Researcher: The target is large ribosomal subunit protein uL1 from Streptococcus pneumoniae: MAKKSKQLRAALEKIDSTKAYSVEEAVALAKETNFAKFDATVEVAYNLNIDVKKADQQIRGAMVLPNGTGKTSRVLVFARGAKAEEAKAAGADFVGEDDLVAKINDGWLDFDVVIATPDMMALVGRLGRVLGPRNLMPNPKTGTVTMDVAKAVEESKGGKITYRADRAGNVQAIIGKVSFEAEKLVENFKAFNETIQKAKPATAKGTYVTNLTITTTQGVGIKVDVNSL

The starting nanobody, numbered sequentially along its chain, is: QVQLVESGGALVQPGGSLRLSCAASGFTSSSSATRWYRQAPGKEREWVAYINGPDGTTSYEDSVKGRFTISRDDARNTVYLQMNSLKPEDTAVYYCAKFLGARGGFAEYSWGQGTQVTVSS

Backbone model:
Amino acid sequence: MAKKSKQLRAALEKIDSTKAYSVEEAVALAKETNFAKFDATVEVAYNLNIDVKKADQQIRGAMVLPNGTGKTSRVLVFARGAKAEEAKAAGADFVGEDDLVAKINDGWLDFDVVIATPDMMALVGRLGRVLGPRNLMPNPKTGTVTMDVAKAVEESKGGKITYRADRAGNVQAIIGKVSFEAEKLVENFKAFNETIQKAKPATAKGTYVTNLTITTTQGVGIKVDVNSL
Amino acid sequence: QVQLVESGGALVQPGGSLRLSCAASGFTSSSSATRWYRQAPGKEREWVAYINGPDGTTSYEDSVKGRFTISRDDARNTVYLQMNSLKPEDTAVYYCAKFLGARGGFAEYSWGQGTQVTVSS
Repeated sequence: MAKKSKQLRAALEKIDSTKAYSVEEAVALAKETNFAKFDATVEVAYNLNIDVKKADQQIRGAMVLPNGTGKTSRVLVFARGAKAEEAKAAGADFVGEDDLVAKINDGWLDFDVVIATPDMMALVGRLGRVLGPRNLMPNPKTGTVTMDVAKAVEESKGGKITYRADRAGNVQAIIGKVSFEAEKLVENFKAFNETIQKAKPATAKGTYVTNLTITTTQGVGIKVDVNSL
Repeated sequence: QVQLVESGGALVQPGGSLRLSCAASGFTSSSSATRWYRQAPGKEREWVAYINGPDGTTSYEDSVKGRFTISRDDARNTVYLQMNSLKPEDTAVYYCAKFLGARGGFAEYSWGQGTQVTVSS
């Protein structure tokens, strides 16, 4: 295995490997141990004791973080007529139909979120090979396939995140940037934790959250005490 | 269990291109972040690129910005690193990693075995 960097070794010396930190301590430590030269993303990871093969134990959804993510989102909407005008009025950066399909197929990807009305999905479905690998495909479960395009645009501009358990039962989410004040990161983390705890399947057995960590783009992982949230 | 397999490393001329692949089993690439690291002989491992799982936010180390692009294909459960305008300084073993959480204080990453990229004239 590759030799660890000086910066990573120095960060690790500040962490007690036997301790799960309170949310406040963990956020402060993640900021203190960050060594990236850019405004790094702060993310959290939940290891959940669920059976992802059972439909009633799948964890998937969306929420709006109280303090946003720090990302400026460019929102693309596939919609016709009145819904297209509704999307524009709500602040969508790009609104269209076949014209946007042509641009995307020609390699244009200067957007972060794709929203579509249900009647546009036959058209948007043709972009699956382009949008799917980038996790840009609209989906009713995340609110990106909807007739209420104004709401979807506003939520996407307002710091909406999506989350989904992987095959191992792990869920990750962005809770902000290292430049956020610690209190704002803690508030976001607590809001996301509440969402994850409420999503606990009734049929799940044993301890639900087996491990909880916070990290930054280049930083170390810091174990968080679930009970401190 | 979670396993990562890198592939696509090769010998190329300066100015050339390669696409590295990180195939994952045991998790969906769209639900967790993936990082690329590299290590040249006798040097420390360095971070190269990052893609967030849920929303696809990307970031890059300064020396590769504009030349490397990280992307993913959820249907194939694979993350890619497209490397263009390759330089001799890019010669390294490239590793992908997924953050699984901290166990015992250090981040528990699942790592691949690495794939060798050599850029020489």

Modeller: Every structure and effect here comes from a structure prediction model, and no binding has been measured.

Researcher: Following T57R+F99Y, how does the binder compare with the starting design?

Modeller: It is predicted to bind far worse. In CDR2, T57 only grazes target K71 and I174, while F99 in CDR3 rests against target A45, T213, T215 and G221 and hydrogen-bonds through its backbone to Q172. The variant has no reliable placement, and neither substitution can be blamed alone. The start remains the working design.

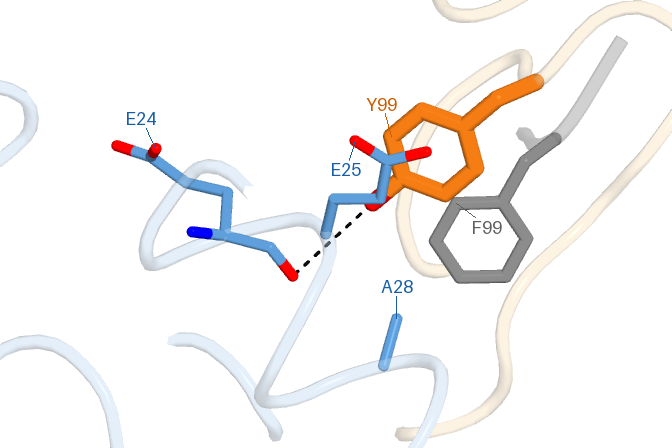
F99Y near target E24, E25 and A28, with the old binder overlaid on the new pose, the old side chain gray, the new orange and target residues blue. Each close-up shows one of several predicted models, with close polar atoms joined by dashes; the text follows the consensus of the predictions, so the two can differ.

Researcher: True or false: R35T+T57Y would cost some binding.

Modeller: True, the predicted loss is large. R35 in CDR1 forms a salt bridge with target E43 and hydrogen-bonds to the backbone of T216 and T217. Short, neutral threonine cannot offer that reach or charge, which may be why no dependable pose emerges, though T57Y could contribute.

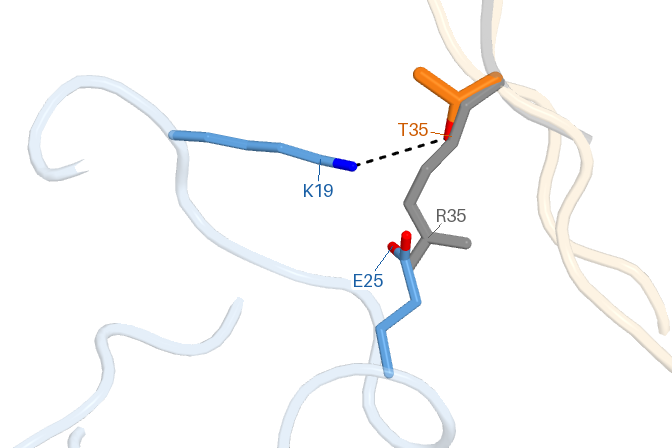
R35T near target K19 and E25, with the old binder overlaid on the new pose.

Researcher: How does A102V+F106R change binding?

Modeller: It severely erodes predicted binding. In CDR3, A102 lies against target T213 and G221, its backbone bonding to N211, and F106 touches target L12. The pair adds bulk at one site and charge at a hydrophobic contact. Either could explain why the binder no longer docks convincingly.

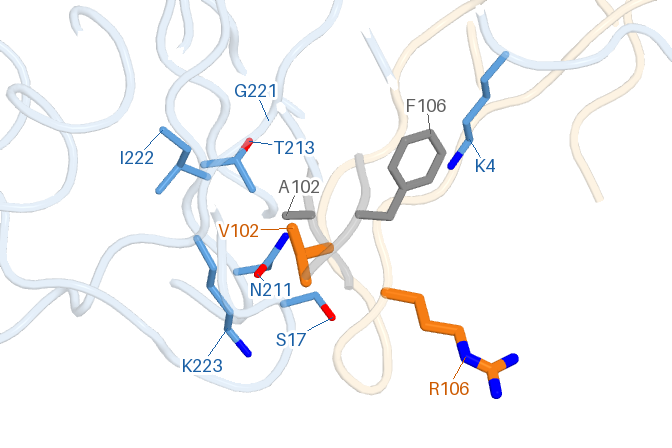
A102V+F106R with target residues including N211, T213 and G221.

Researcher: Gain, loss or no change from P54I+T57F?

Modeller: A predicted gain, and this becomes the working design. In CDR2, P54's backbone hydrogen bond to target T162 gives way to I54 nestling against T69, I161 and I174. F57 meets target F38, where threonine only skimmed K71 and I174. Added hydrophobic contact plausibly helps, but the credit cannot be divided. The pose also shifts: binder S30 gains a hydrogen bond to target T162, while binder Y50 loses one to E43.

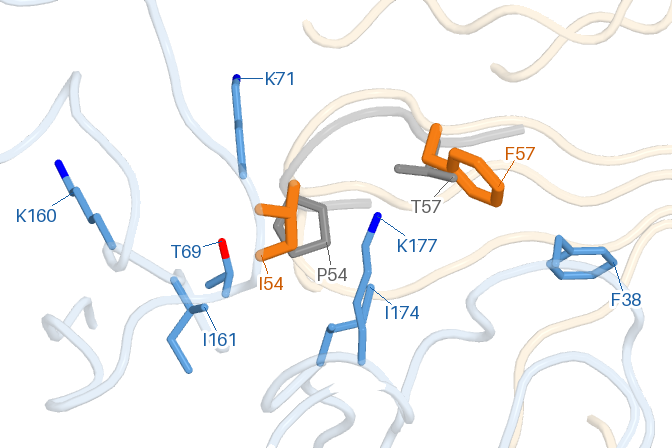
P54I+T57F near target F38, T69, I161 and I174, with the old binder overlaid on the new pose.

Researcher: How does D55L+A102V compare with the working design?

Modeller: It is expected to bind far worse. D55 in CDR2 touches target K71 and forms a salt bridge with K177, which leucine cannot do, and A102 sits against target G221. The variant's position is too uncertain to assign new contacts.

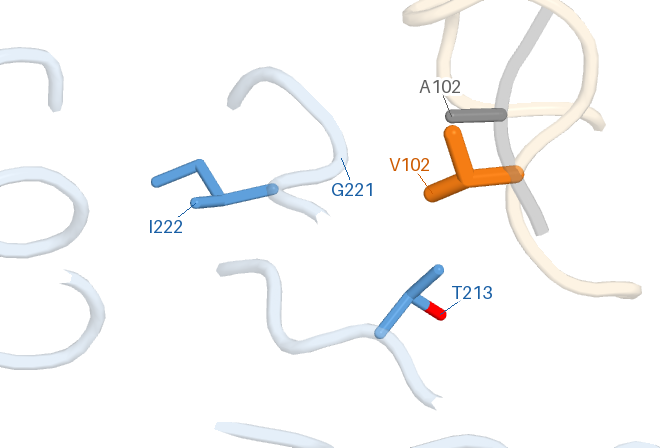
A102V with target T213, G221 and I222.

Researcher: True or false: S31T+A102V would weaken binding.

Modeller: True, modelled binding falls steeply, leaving no trustworthy pose. Here S31 in CDR1 touches target I161 and hydrogen-bonds with T162 and I174, while A102 meets target G221. Both replacements branch close to the backbone and might crowd these contacts.

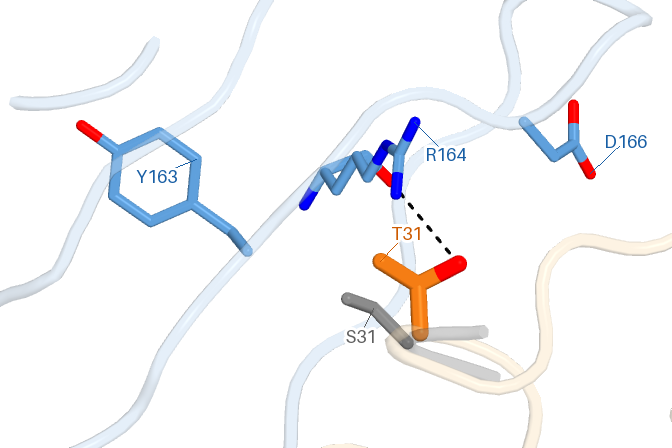
S31T near target Y163, R164 and D166, with the old binder overlaid on the new pose.

Researcher: Briefly, what does S31T+F106G do?

Modeller: It greatly erodes predicted binding, and the complex is unresolved. Besides altering the hydrogen-bonding S31, it removes the F106 ring from target helix residues L8 and L12. Glycine may also loosen CDR3.

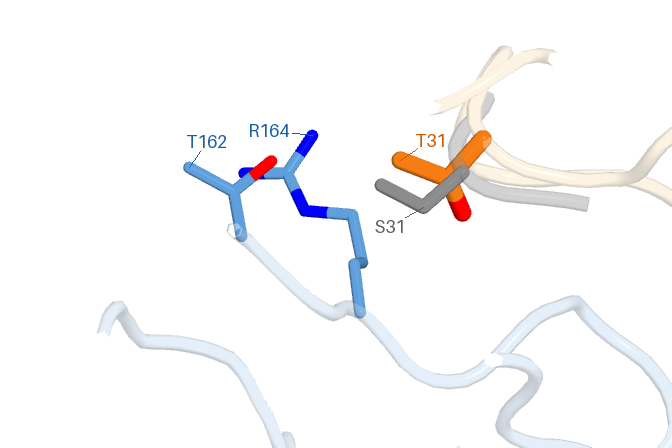
S31T near target T162 and R164, with the old binder overlaid on the new pose.

Researcher: Gain, loss or no change from S31T alone?

Modeller: A slight predicted loss. T31 touches target T162 and Y163 but lacks serine's hydrogen bonds with T162 and I174. New contacts elsewhere, including a backbone bond between binder G26 and target R167, may partly compensate. So mild an effect suggests that the two preceding losses depend on A102V and F106G.

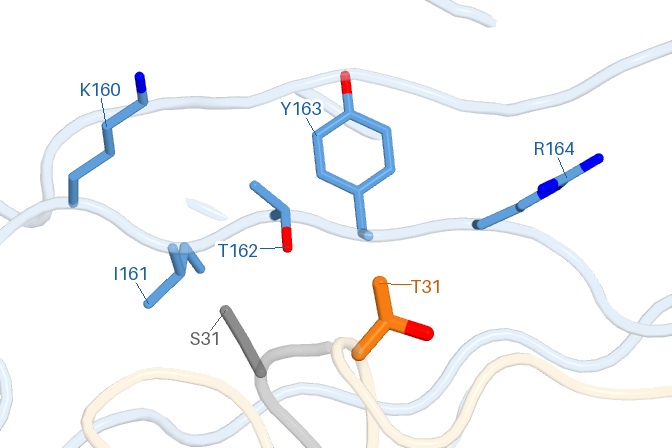
S31T with target I161, T162 and Y163.

Researcher: Following N52M+F99H, how does the binder compare?

Modeller: It is predicted to bind worse than the working design. In CDR2, M52 extends asparagine's contact with target I174 to E43, Q172 and A173. H99 keeps the backbone bond to target Q172 but gives up phenylalanine's packing across E43 to A45 and T213 to T215. Uncovering those strands may hurt, although the second substitution and a shifted pose blur the cause.

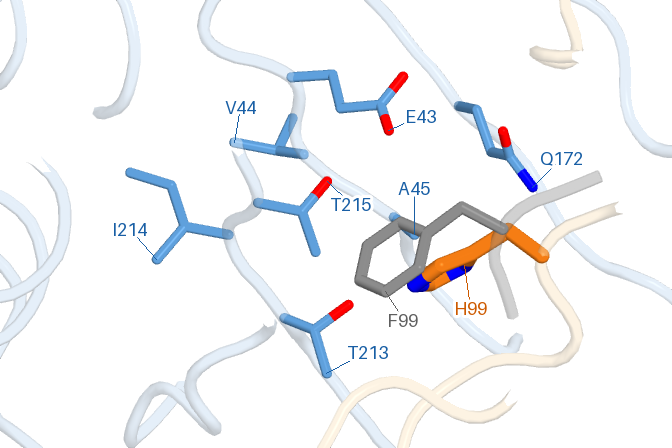
F99H with target E43, A45, Q172, T213 and T215.

Researcher: True or false: A102V alone would cost binding.

Modeller: True, and the computed loss is large. Alanine lies against target G221, whereas the valine variant finds no credible placement. Glycine allows a very close approach, so there is probably room for little more than a methyl group. This substitution is enough to account for the losses with D55L+A102V and S31T+A102V.

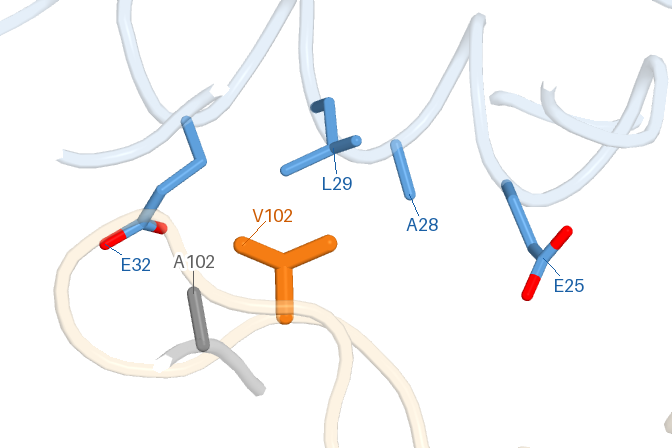
A102V near target E25, A28, L29 and E32, with the old binder overlaid on the new pose.

Researcher: How does S29A+Y109L change binding?

Modeller: It slightly boosts predicted binding, and both substitutions join the working design. S29 in CDR1 only brushes target T162, as Y109 in CDR3 does T217, and neither replacement makes a lasting contact, so local contacts do not explain the gain. Elsewhere, binder G26 bonds to target R167 and binder E44 pairs with target R9, while binder S30 loses its bond to T162.

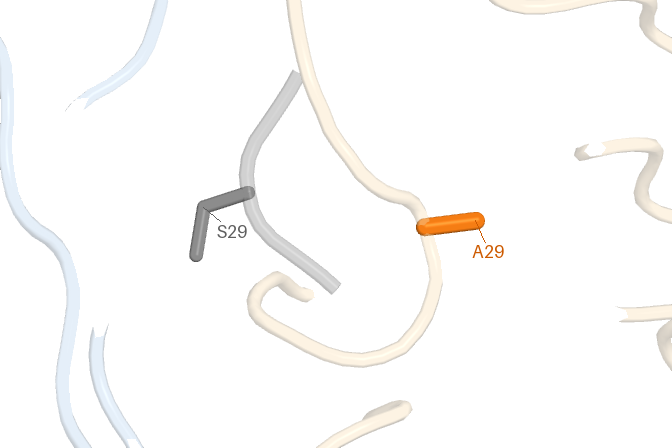
S29A, with the old binder overlaid on the new pose and no target residue near enough to draw.

Researcher: Gain, loss or no change from A107M?

Modeller: A predicted gain, carried into the working design. A107 in CDR3 scarcely reaches target T215 and G219 to G221, while methionine settles against target Q218. Its long, flexible side chain probably covers loop surface that alanine leaves open.

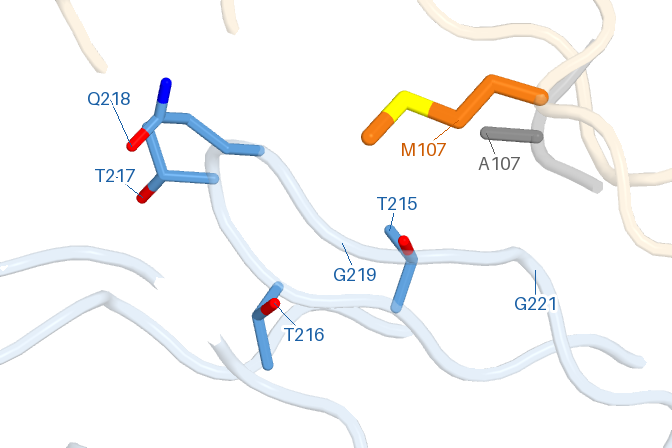
A107M with target T215, Q218, G219 and G221.

Researcher: How does F99H+F106M compare with that design?

Modeller: It is predicted to bind comparably and is not kept. H99 touches target T213 in place of phenylalanine's A45, T215 and Q172. M106 retains the contact with target L12 and adds L8, suggesting that another hydrophobic side chain can serve there. Binder M107 loses target Q218 while binder K98 gains D166, so opposing effects may cancel.

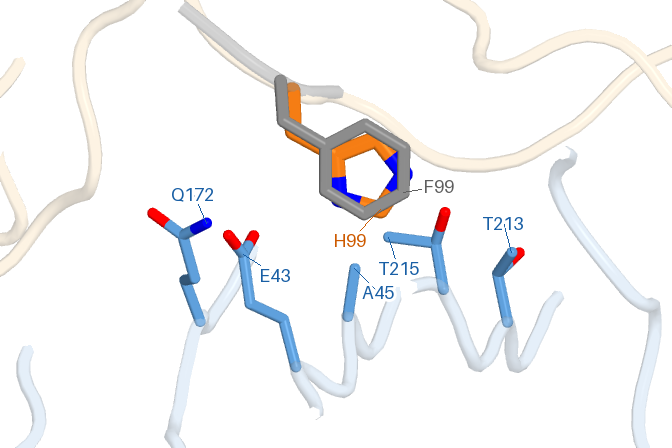
F99H with target A45, Q172, T213 and T215.

Researcher: True or false: D55L would cost some binding.

Modeller: False, predicted binding is retained, though the working design keeps aspartate. D55 now touches target K71 and I174, with a backbone hydrogen bond to K71. Leucine preserves these and adds target T69, so the charge seems dispensable here. Binder I54, F106 and M107 lose some packing, perhaps offsetting any benefit.

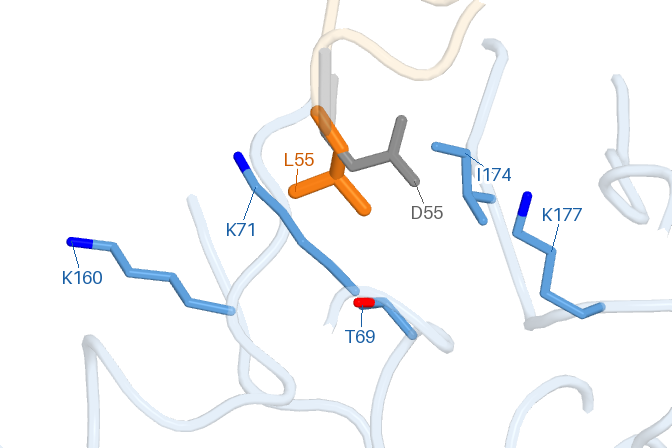
D55L with target T69, K71 and I174.

Researcher: Briefly, what does D55L+A102V do to the present working design?

Modeller: It sharply erodes predicted binding. L55 touches target T69 and I174 but loses K71. V102 keeps target T213 and G221 and adds a backbone bond to N211, which hardly explains the drop. However, binder G105 loses its backbone bond with target G221. Since D55L alone is tolerated, valine is the likely cause, perhaps by displacing CDR3.

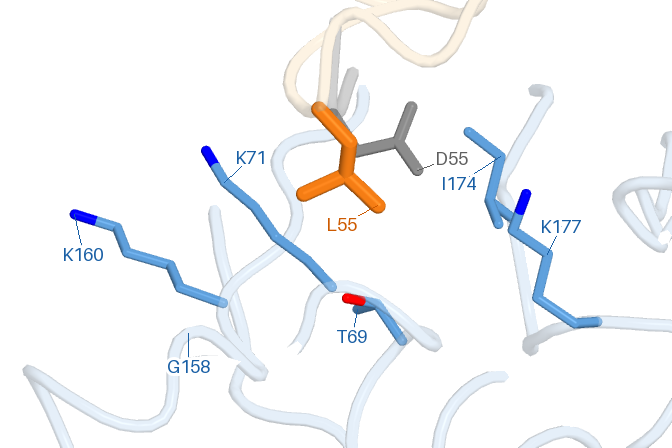
D55L with target T69, K71, I174 and K177.

Researcher: Gain, loss or no change from F99Y+A102H?

Modeller: A large predicted loss, without a believable docking. Tyrosine adds a hydroxyl where F99 meets target A45 and T215, and histidine puts a ring where A102 meets target T213 and G221. Crowding at 102 would fit the valine results, but tyrosine's share is unknown.

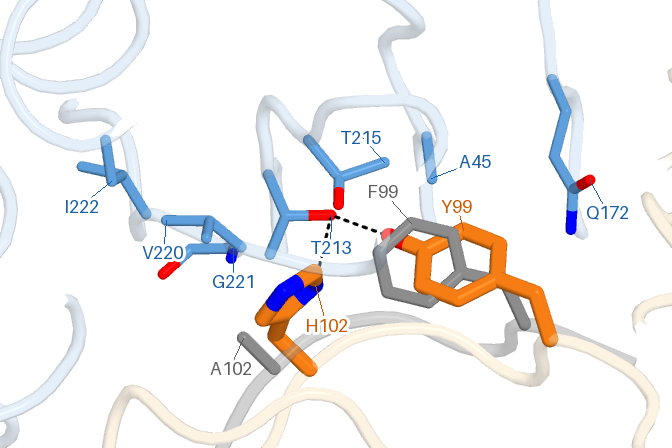
F99Y+A102H with target A45, Q172, T213, T215 and G221.

Researcher: Following G101F+G105M, how does the binder compare?

Modeller: It is expected to bind far worse, and cannot be placed with any assurance. In CDR3, G101 lightly touches target A45 and T213, and G105 bonds backbone to backbone with target G221. Large side chains may prevent a loop shape that the glycines allow.

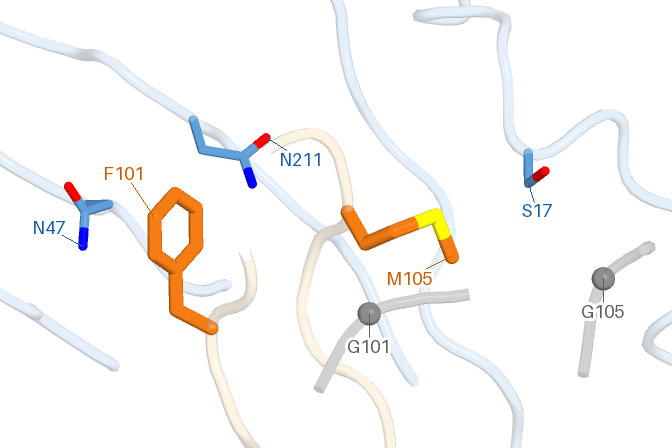
G101F+G105M near target S17, N47 and N211, with the old binder overlaid on the new pose.

Researcher: True or false: G101H would weaken binding.

Modeller: True, much of the predicted binding is lost. Histidine leans on target N47, replacing glycine's faint contact with A45 and T213, and the pose moves. Binder S30 and S31 gain hydrogen bonds to target R164, but binder R35 loses its salt bridge to E43 and binder G26 its bond to R167. Accommodating the ring apparently disturbs distant contacts.

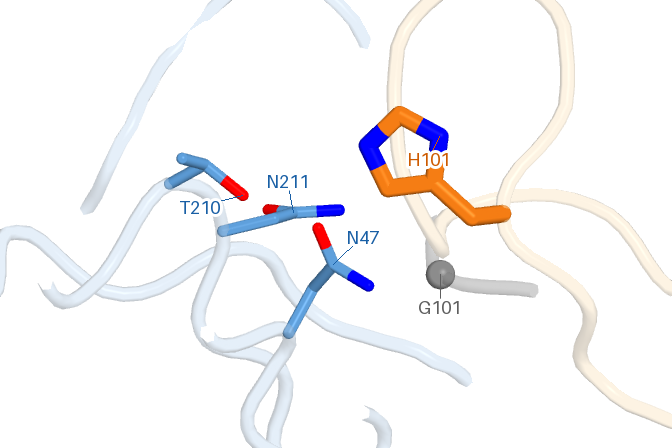
G101H near target N47, T210 and N211, with the old binder overlaid on the new pose.

Researcher: Which design is best overall?

Modeller: The one carrying S29A+P54I+T57F+A107M+Y109L. It is predicted to bind far better than the start, with moderate confidence in its interface: QVQLVESGGALVQPGGSLRLSCAASGFTASSSATRWYRQAPGKEREWVAYINGIDGFTSYEDSVKGRFTISRDDARNTVYLQMNSLKPEDTAVYYCAKFLGARGGFMELSWGQGTQVTVSS

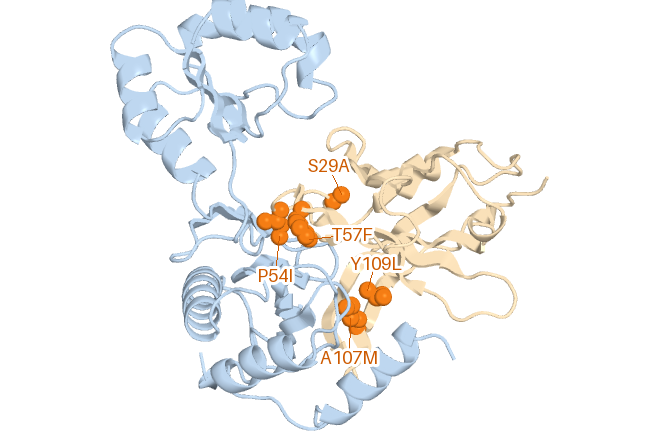
The whole final complex, with the target pale blue, the binder pale orange and side chains that differ from the start as orange spheres.

Researcher: What does this target want from a binder?

Modeller: The predictions favor hydrophobic packing around polar anchors. Binder R35 and Y50 engage target E43, binder K98 pairs with target D166, and the backbones of binder G26, F99, L100 and G105 bond to target R167, Q172, N47 and G221, respectively.

For packing, they favor the CDR2 pair of I54, against target I161, A173 and I174, and F57, which ends up against target K177, along with M107 reaching target Q218. Binder W47 covers target F38, T217 and Q218, and binder F99 covers A45 and T215, though histidine at 99 is tolerated alongside F106M. Position 106 appears to need a hydrophobic side chain for target L12, while 55 accepts aspartate or leucine.

Above all, the predictions favor keeping binder G101 and A102 small, since G101H and A102V each cause a large loss alone. Replacing R35 or G105, or putting glycine or arginine at 106, also looks risky, although that evidence comes only from paired substitutions.